# Mutating an antibody Fv against Bacillaceae YojE

YojE target sequence: MDYQHLLTEYRKLWNNRQLEESNLLNSEETLKEAIRRELLDENSHPRVRKGKYEKFYTASKRLLASSLKDSDKTSLLEIYVEIMENL

Starting Fv, with VH and VL each numbered sequentially: VH: QVQLQQSGPRLVRPSQTLSLTCAISGDSDDSNPPIYSWIRQSPSRGLEWLGRTNMKFPGSDDYAVSVKSRITVNPDTSRNQFTLQLNSVTPEDTALYYCARLGSEERSFYYYFKYWGQGTLVTVSS VL: QSALTQPASVSGSPGQSITISCTGTSSDTGNINYVSWYQQHPDKAPKVLLYEVSKRASGVSSRFSGSKSGNTASLTISGLQAEDQADYHCSSKAGIRTYVFGGGTKLTVL

Predicted complex (target, then binder):
Amino acid sequence: MDYQHLLTEYRKLWNNRQLEESNLLNSEETLKEAIRRELLDENSHPRVRKGKYEKFYTASKRLLASSLKDSDKTSLLEIYVEIMENL
Amino acid sequence: QVQLQQSGPRLVRPSQTLSLTCAISGDSDDSNPPIYSWIRQSPSRGLEWLGRTNMKFPGSDDYAVSVKSRITVNPDTSRNQFTLQLNSVTPEDTALYYCARLGSEERSFYYYFKYWGQGTLVTVSS
Amino acid sequence: QSALTQPASVSGSPGQSITISCTGTSSDTGNINYVSWYQQHPDKAPKVLLYEVSKRASGVSSRFSGSKSGNTASLTISGLQAEDQADYHCSSKAGIRTYVFGGGTKLTVL
């Protein structure tokens, strides 16, 4: 799993928007933390946060509709599933 | 703490199905994923991971290539247990079988087999 | 499937330091970056010592440490004690949700 590559592809789903990053996190940790925050809707105000299952549905649709390579879509989806299993 | 208690027959005839049960008890630690595995141990092969199931999301199971054609791991959420079924056994399936649960440290993305059952020695012999 | 190689046995005297290796073969299997180490006493289930190469699980003595170099992860036990006599197993991910174990190493304390 090339996490540096997948992190680059993940950013494309957000029009290359900068992720909140820490110098203490490697590419794998940065990507997984970003996905965890997405699924928990942590960038939204607590009173209007969507649930993790609705967020997973939305994330899956975004991924399927994207122009990423199919192998990268599959790899990112596997990571989404891994993170969901721990929520 | 989580406790894993194993049960099942200790002798199985060749060509039959080996079936083991792992009952789960203890507190629910939300930092640990509900992912459970079967792992076996023999003198010739050491520890061998066989497969896993997710008690929260049944149907997303993964199996070791070596046994993939013969194995099923079934969760039973209503009884808080899960089972191993290994079909068409041979004497080479003789081993000490463990069930185990994944765990992690708080806010870690790195998992390890944190909780283990007591082990069940299964002999496959005529 | 397992691509993790361990020495069959190692030995040391009380008070010494010893190192047990776990060598991956290729980037396809046995990824050394995910190595965990387990201690197993006779007739007991394995117990985790280290994960992600060098991180100690909760409650594990600082005498146990881990490192990697190239395709080899190492478990080091400092201040060797009689109770350290056990089997030691490395494991890693074979895929994103699948696992592999090394063959195991028997440590004898002389």

All structures and binding outcomes here were computed, not measured.

## Round 1: VH Ser104Arg/VL Ile96Leu

With VH Ser104Arg/VL Ile96Leu made, binding was predicted to improve. Ser104, in CDR-H3, had no steady contact, whereas the longer arginine hydrogen-bonded to the backbone of target Asn86. In CDR-L3, Leu96 kept isoleucine's packing against target Glu78 and Ile79 and added Glu82 on the same helix.

Elsewhere, VH Arg107 and Phe109 picked up contacts with target Arg36, while VH Phe57 left target Tyr53. Either mutation could have driven the gain, and both went forward in the current lead.

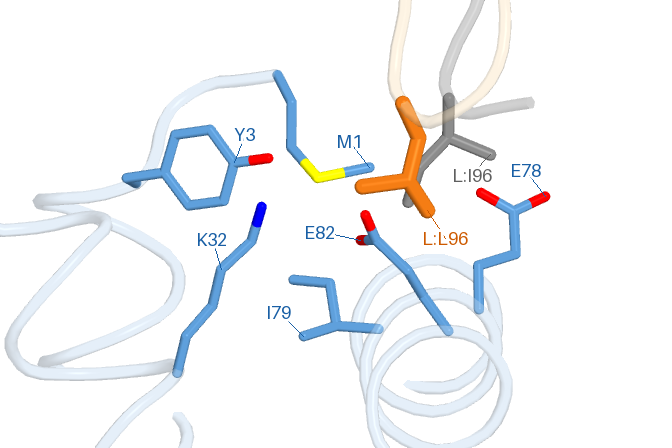
VL Ile96Leu, with the old side chain gray, the new one orange, and target residues including Glu78, Ile79 and Glu82 blue. Only one of the repeated predictions is pictured each time, with dashes for its possible hydrogen bonds; the text follows the consensus of the predictions, so the two can differ.

## Round 2: VH Arg107Gly/VL Tyr34Ser/VL Leu96Ile

Against the current lead, VH Arg107Gly/VL Tyr34Ser/VL Leu96Ile lost on predicted binding. Arg107, in CDR-H3, had formed a salt bridge with target Glu33 and a backbone hydrogen bond with target Arg36, and glycine kept neither. Ser34, in CDR-L1, gave up tyrosine's hydrogen bond and packing with target Glu28, while Ile96 traded target Ile79 for Met1. The cost could not be assigned to one mutation, and the set was dropped.

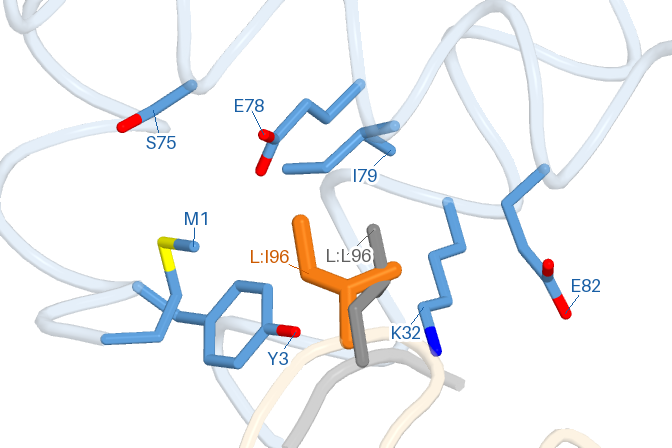
VL Leu96Ile beside target Met1, Glu78, Ile79 and Glu82.

## Round 3: VH Tyr111Asn/VL Leu96Arg

VH Tyr111Asn/VL Leu96Arg greatly weakened predicted binding. In the current lead, Tyr111 of CDR-H3 hydrogen-bonded to target Asn86, and Leu96 lay against target Glu78, Ile79 and Glu82. The variant could not be placed reliably, so its contacts were unknown. Arginine might seem a good match for those glutamates, but its charged tip may have fitted poorly beside the hydrophobic Ile79.

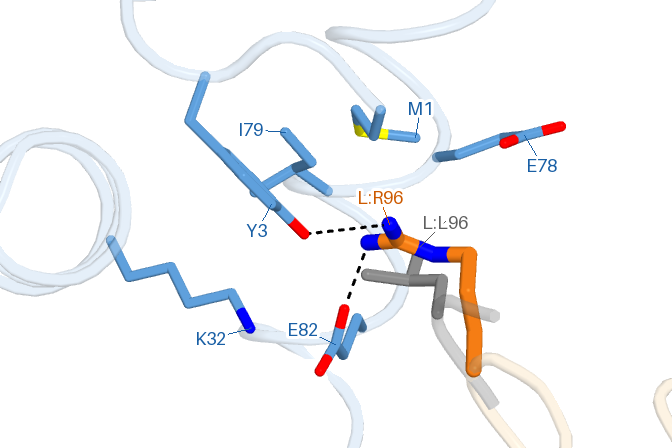
VL Leu96Arg with target Lys32, Glu78, Ile79 and Glu82.

## Round 4: VH Phe57Lys/VH Arg107Tyr/VL Tyr34Lys

Carrying VH Phe57Lys/VH Arg107Tyr/VL Tyr34Lys, the Fv was predicted to be a far weaker binder than the current lead. The mutations removed the CDR-H2 ring resting on target Glu85, the arginine paired with target Glu33, and the tyrosine bonded to target Glu28. No trustworthy complex emerged to show which mattered. Two new lysines at positions that had faced glutamates evidently did not make up for the changes.

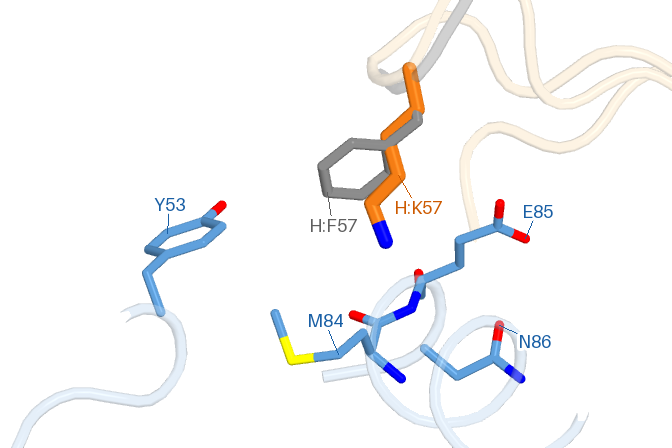
VH Phe57Lys overlaid on the earlier design's pose, with target Tyr53, Met84, Glu85 and Asn86.

## Round 5: VH Tyr112Trp/VL Asn31Tyr/VL Ile32Ser

What VH Tyr112Trp/VL Asn31Tyr/VL Ile32Ser produced was tighter predicted binding. None of these positions touched the target steadily before or after, so the contacts did not explain the result. An indirect effect on the shape of CDR-H3 or CDR-L1 was one possibility. All three mutations joined the current lead.

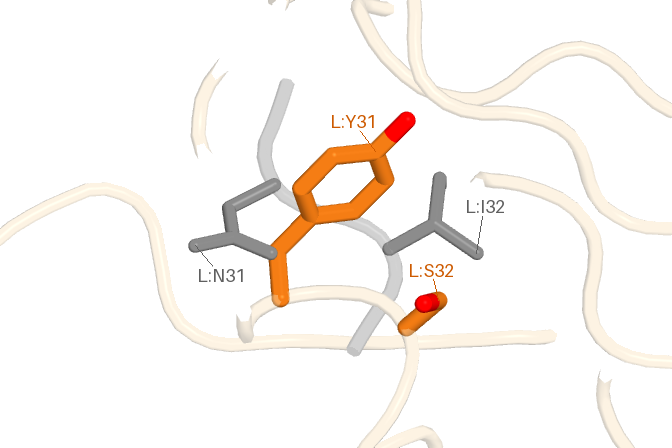
VL Asn31Tyr/Ile32Ser, with no target residue near enough to draw.

## Round 6: VH Tyr110Lys

With VH Tyr110Lys, the modelled Fv held the target far less firmly. The CDR-H3 tyrosine had packed against target Glu29, and the lysine variant had no dependable binding orientation. As a single mutation, this pointed directly to position 110. Lysine offered a complementary charge, but the site probably needed the broad, rigid surface of a ring, which a flexible chain cannot supply.

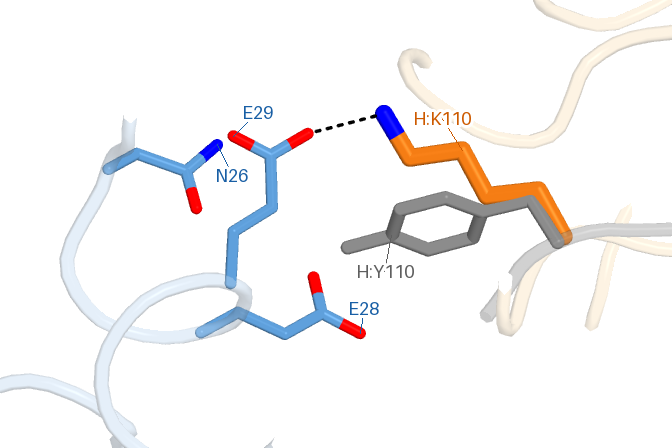
VH Tyr110Lys near target Asn26, Glu28 and Glu29.

## Round 7: VH Arg52Ser/Ser60Val

Once VH Arg52Ser/Ser60Val was made, binding was expected to suffer. In CDR-H2, Arg52 had formed a salt bridge with target Glu82, and Ser60 a hydrogen bond with target Glu85. Neither replacement kept a steady contact: serine lacks arginine's reach and charge, and valine has no hydroxyl. VL Arg97 also lost its bridge to Glu82, although VL Lys93 switched there from target Glu28. Poorer pairing with this acidic helix was the likely cost.

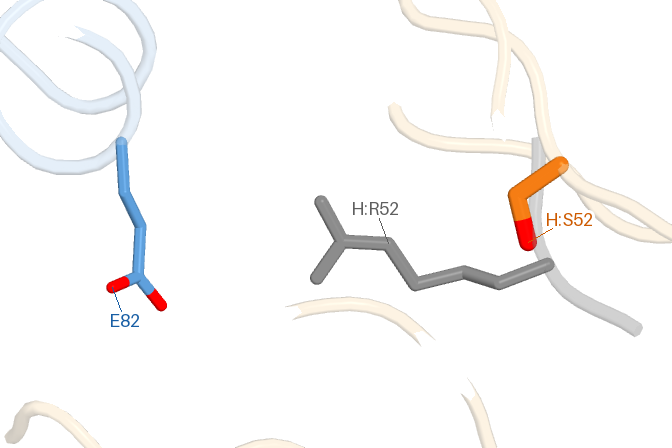
VH Arg52Ser and target Glu82.

## Round 8: VH Pro33Gly/Arg107Gly/Phe109Leu

Against the current lead, VH Pro33Gly/Arg107Gly/Phe109Leu lost heavily on computed binding. Pro33, in CDR-H1, had rested on target Asn86, and Arg107 by now bridged target Glu33 and Glu42. Phe109, in CDR-H3, had spanned two target helices, touching Lys32, Glu33, Arg36 and Ile83.

The variant's placement was too uncertain to read. Leucine may have underfilled the phenylalanine site, and two glycines may have loosened the loops as well as removing contacts.

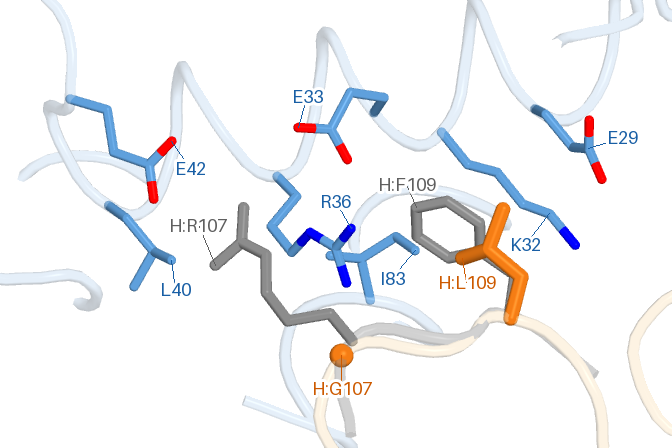
VH Arg107Gly/Phe109Leu overlaid on the earlier design's pose, with target Lys32, Glu33, Arg36, Glu42 and Ile83.

## Round 9: VH Met55Phe/VH Lys114Ala/VL Leu96Ile

VH Met55Phe/VH Lys114Ala/VL Leu96Ile weakened predicted binding. Positions 55 in CDR-H2 and 114 in CDR-H3 made no lasting target contact in either form. Ile96, which branches closer to the backbone than leucine, kept target Glu78 and Ile79 but lost Glu82. VL Lys93 also lost its salt bridge to target Glu28. This fitted a preference for leucine at VL 96, though the VH mutations could have acted indirectly.

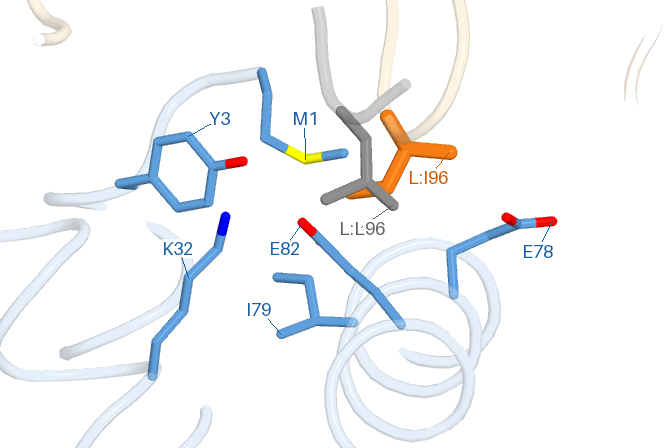
VL Leu96Ile alongside target Glu78, Ile79 and Glu82.

## Round 10: VH Tyr111Ala

Carrying VH Tyr111Ala, the Fv was predicted to bind about as well as the current lead. Alanine lost the hydrogen bond to target Asn86. Meanwhile, target Glu85 changed partners, from VH Phe57 and Ser60 to VH Arg52 and Asn54. The tyrosine's bond was apparently worth little, or the rearrangement compensated for it. Without a gain, the current lead kept Tyr111.

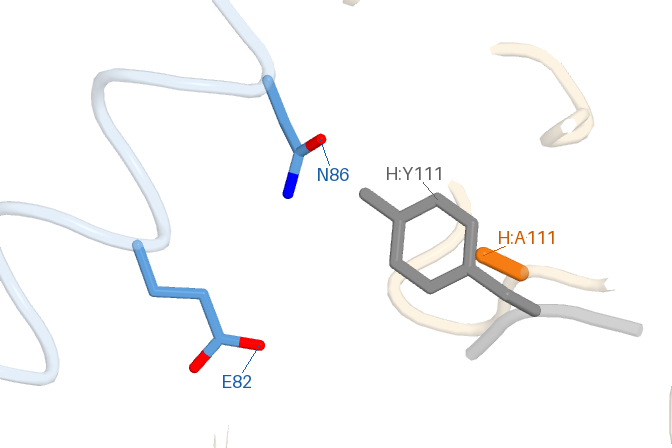
VH Tyr111Ala with target Glu82 and Asn86.

## Round 11: VH Arg104Leu

What VH Arg104Leu produced was weaker computed binding. Leucine packed against target Asn86, but its side chain could not make arginine's hydrogen bond to that backbone. VH Pro33 also came away from Asn86, and VH Ser60 lost its bond to target Glu85. A long, positive side chain probably suited the target's acidic C-terminal end better than a hydrophobic one, and Arg104 stayed.

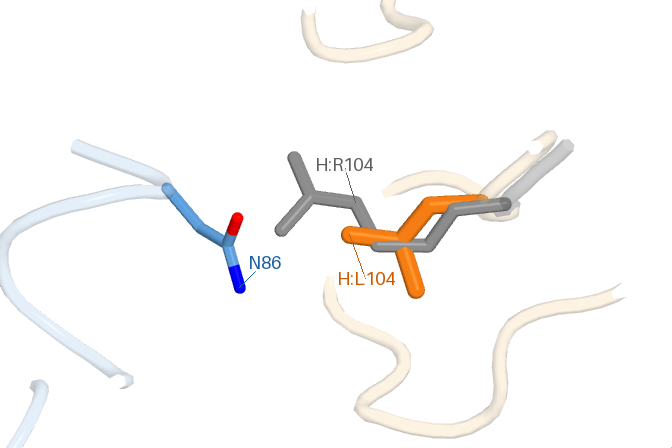
VH Arg104Leu next to target Asn86.

## Round 12: VH Pro33Asn/Arg107Glu

With VH Pro33Asn/Arg107Glu, the Fv was predicted to hold the target much less firmly. Pro33 had packed against target Asn86, while Arg107 had paired with target Glu33 and Glu42 despite the like charge of target Arg36 nearby. No reliable structure showed the new contacts. Repulsion from the two glutamates plausibly outweighed any attraction between VH Glu107 and Arg36, though losing the proline may also have mattered.

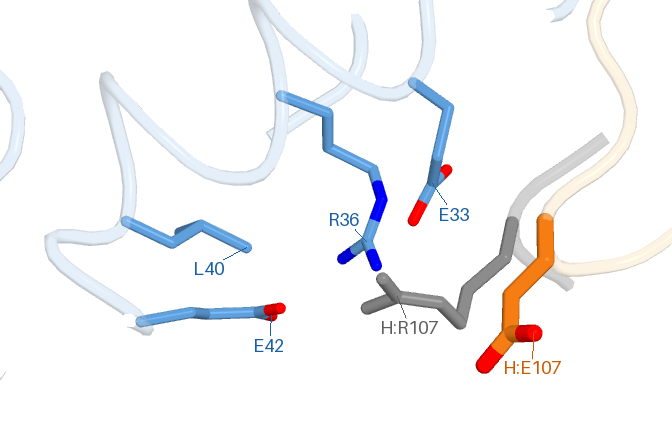
VH Arg107Glu among target Glu33, Arg36, Leu40 and Glu42.

## Round 13: VL Tyr34Ser

When VL Tyr34Ser was made alone, predicted binding improved. Tyr34 had by now lost its early contact with target Glu28, and serine made no steady contact either. VH Arg104 even lost its hydrogen bond to target Asn86, so the contacts offered no clear explanation.

Ser34 entered the current lead. It had also been in the losing set of round 2, on an earlier background, so that combined result was a poor guide to this individual mutation.

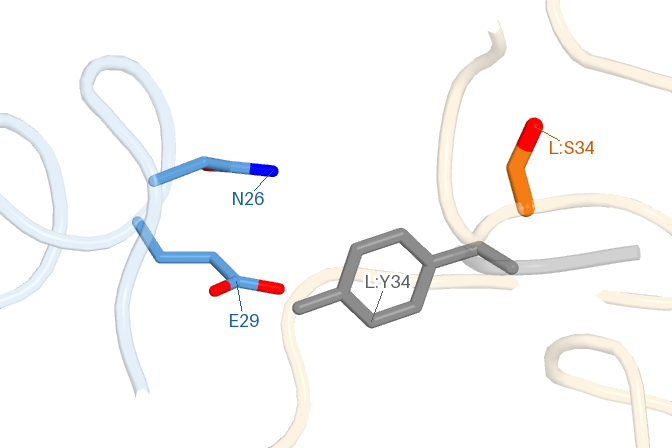
VL Tyr34Ser with target Asn26 and Glu29.

## Round 14: VH Arg52Tyr/Arg104Ser/Arg107Tyr

Against the current lead, VH Arg52Tyr/Arg104Ser/Arg107Tyr lost by a wide margin on predicted binding. Arg52 had bridged to target Glu82, Arg104 had only grazed target Asn86, and Arg107 had kept its backbone hydrogen bond with target Arg36. The variant found no convincing placement. Removing three positive charges facing an acidic surface probably cost more than those few direct contacts suggested.

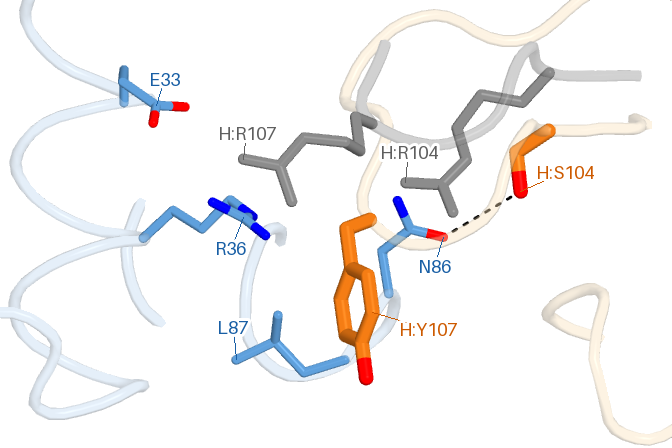
VH Arg104Ser/Arg107Tyr with target Glu33, Arg36, Asn86 and Leu87.

## Round 15: VL Asp28Arg/Arg97Tyr

VL Asp28Arg/Arg97Tyr weakened modelled binding. Asp28, in CDR-L1, had just brushed target Asp2 and Tyr3, and arginine found no steady partner there. Arg97, in CDR-L3, had formed salt bridges with both target Glu82 and Glu85. Tyrosine kept the packing against Glu82 and hydrogen-bonded to its backbone, but lost both bridges. That trade seemed the likelier cause, although neither mutation was tested alone.

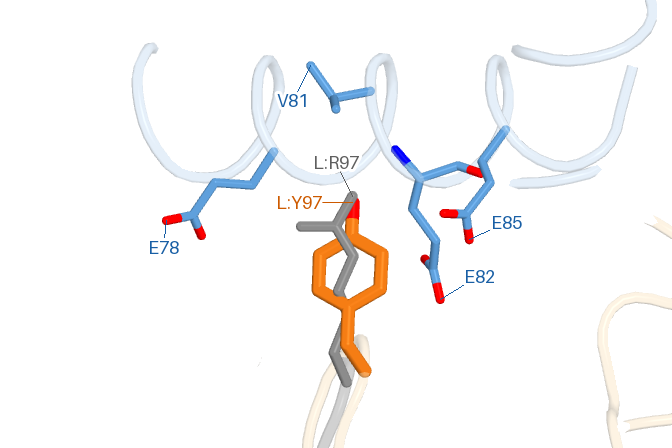
VL Arg97Tyr beside target Glu78, Val81, Glu82 and Glu85.

## The resulting Fv and what YojE favored

The best design came from round 13 and carried VH Ser104Arg/Tyr112Trp and VL Asn31Tyr/Ile32Ser/Tyr34Ser/Ile96Leu. It was predicted to bind far better than the starting Fv, with moderate confidence in the modelled interface.

Final sequence: VH: QVQLQQSGPRLVRPSQTLSLTCAISGDSDDSNPPIYSWIRQSPSRGLEWLGRTNMKFPGSDDYAVSVKSRITVNPDTSRNQFTLQLNSVTPEDTALYYCARLGREERSFYYWFKYWGQGTLVTVSS VL: QSALTQPASVSGSPGQSITISCTGTSSDTGYSNSVSWYQQHPDKAPKVLLYEVSKRASGVSSRFSGSKSGNTASLTISGLQAEDQADYHCSSKAGLRTYVFGGGTKLTVL

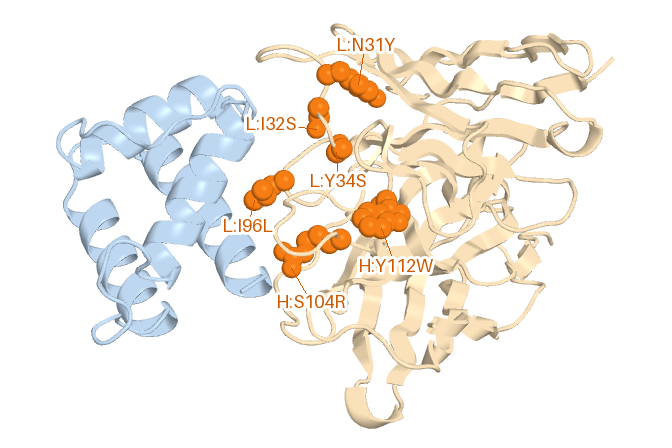
The whole final complex, with the target pale blue, the Fv pale orange, and side chains that differ from the start as orange spheres.

The predictions favored well-placed arginines against YojE's acidic helices: VH Arg52 at target Glu82, VL Arg97 at Glu82 and Glu85, VH Arg104 near Asn86, and VH Arg107 near Arg36 and its neighboring glutamates. Of these, only Arg104 was tested alone. Small polar residues added hydrogen bonds, VH Ser60 to target Glu85 and VL Asn33 to target Glu29.

For packing, they favored an aromatic ring at VH 110 against target Glu29. Combined mutations gave less direct support for VH Phe109 across the two helices, VH Phe57 on target Glu85, VH Pro33 on target Asn86, and VL Leu96 beside target Ile79. VH 111 tolerated alanine, and VL 34 did better as serine once its tyrosine no longer engaged the target.

On these predictions, the changes to avoid were replacing the packing residues with charged ones merely because glutamates lay nearby, and removing or reversing the positive charges that faced the target.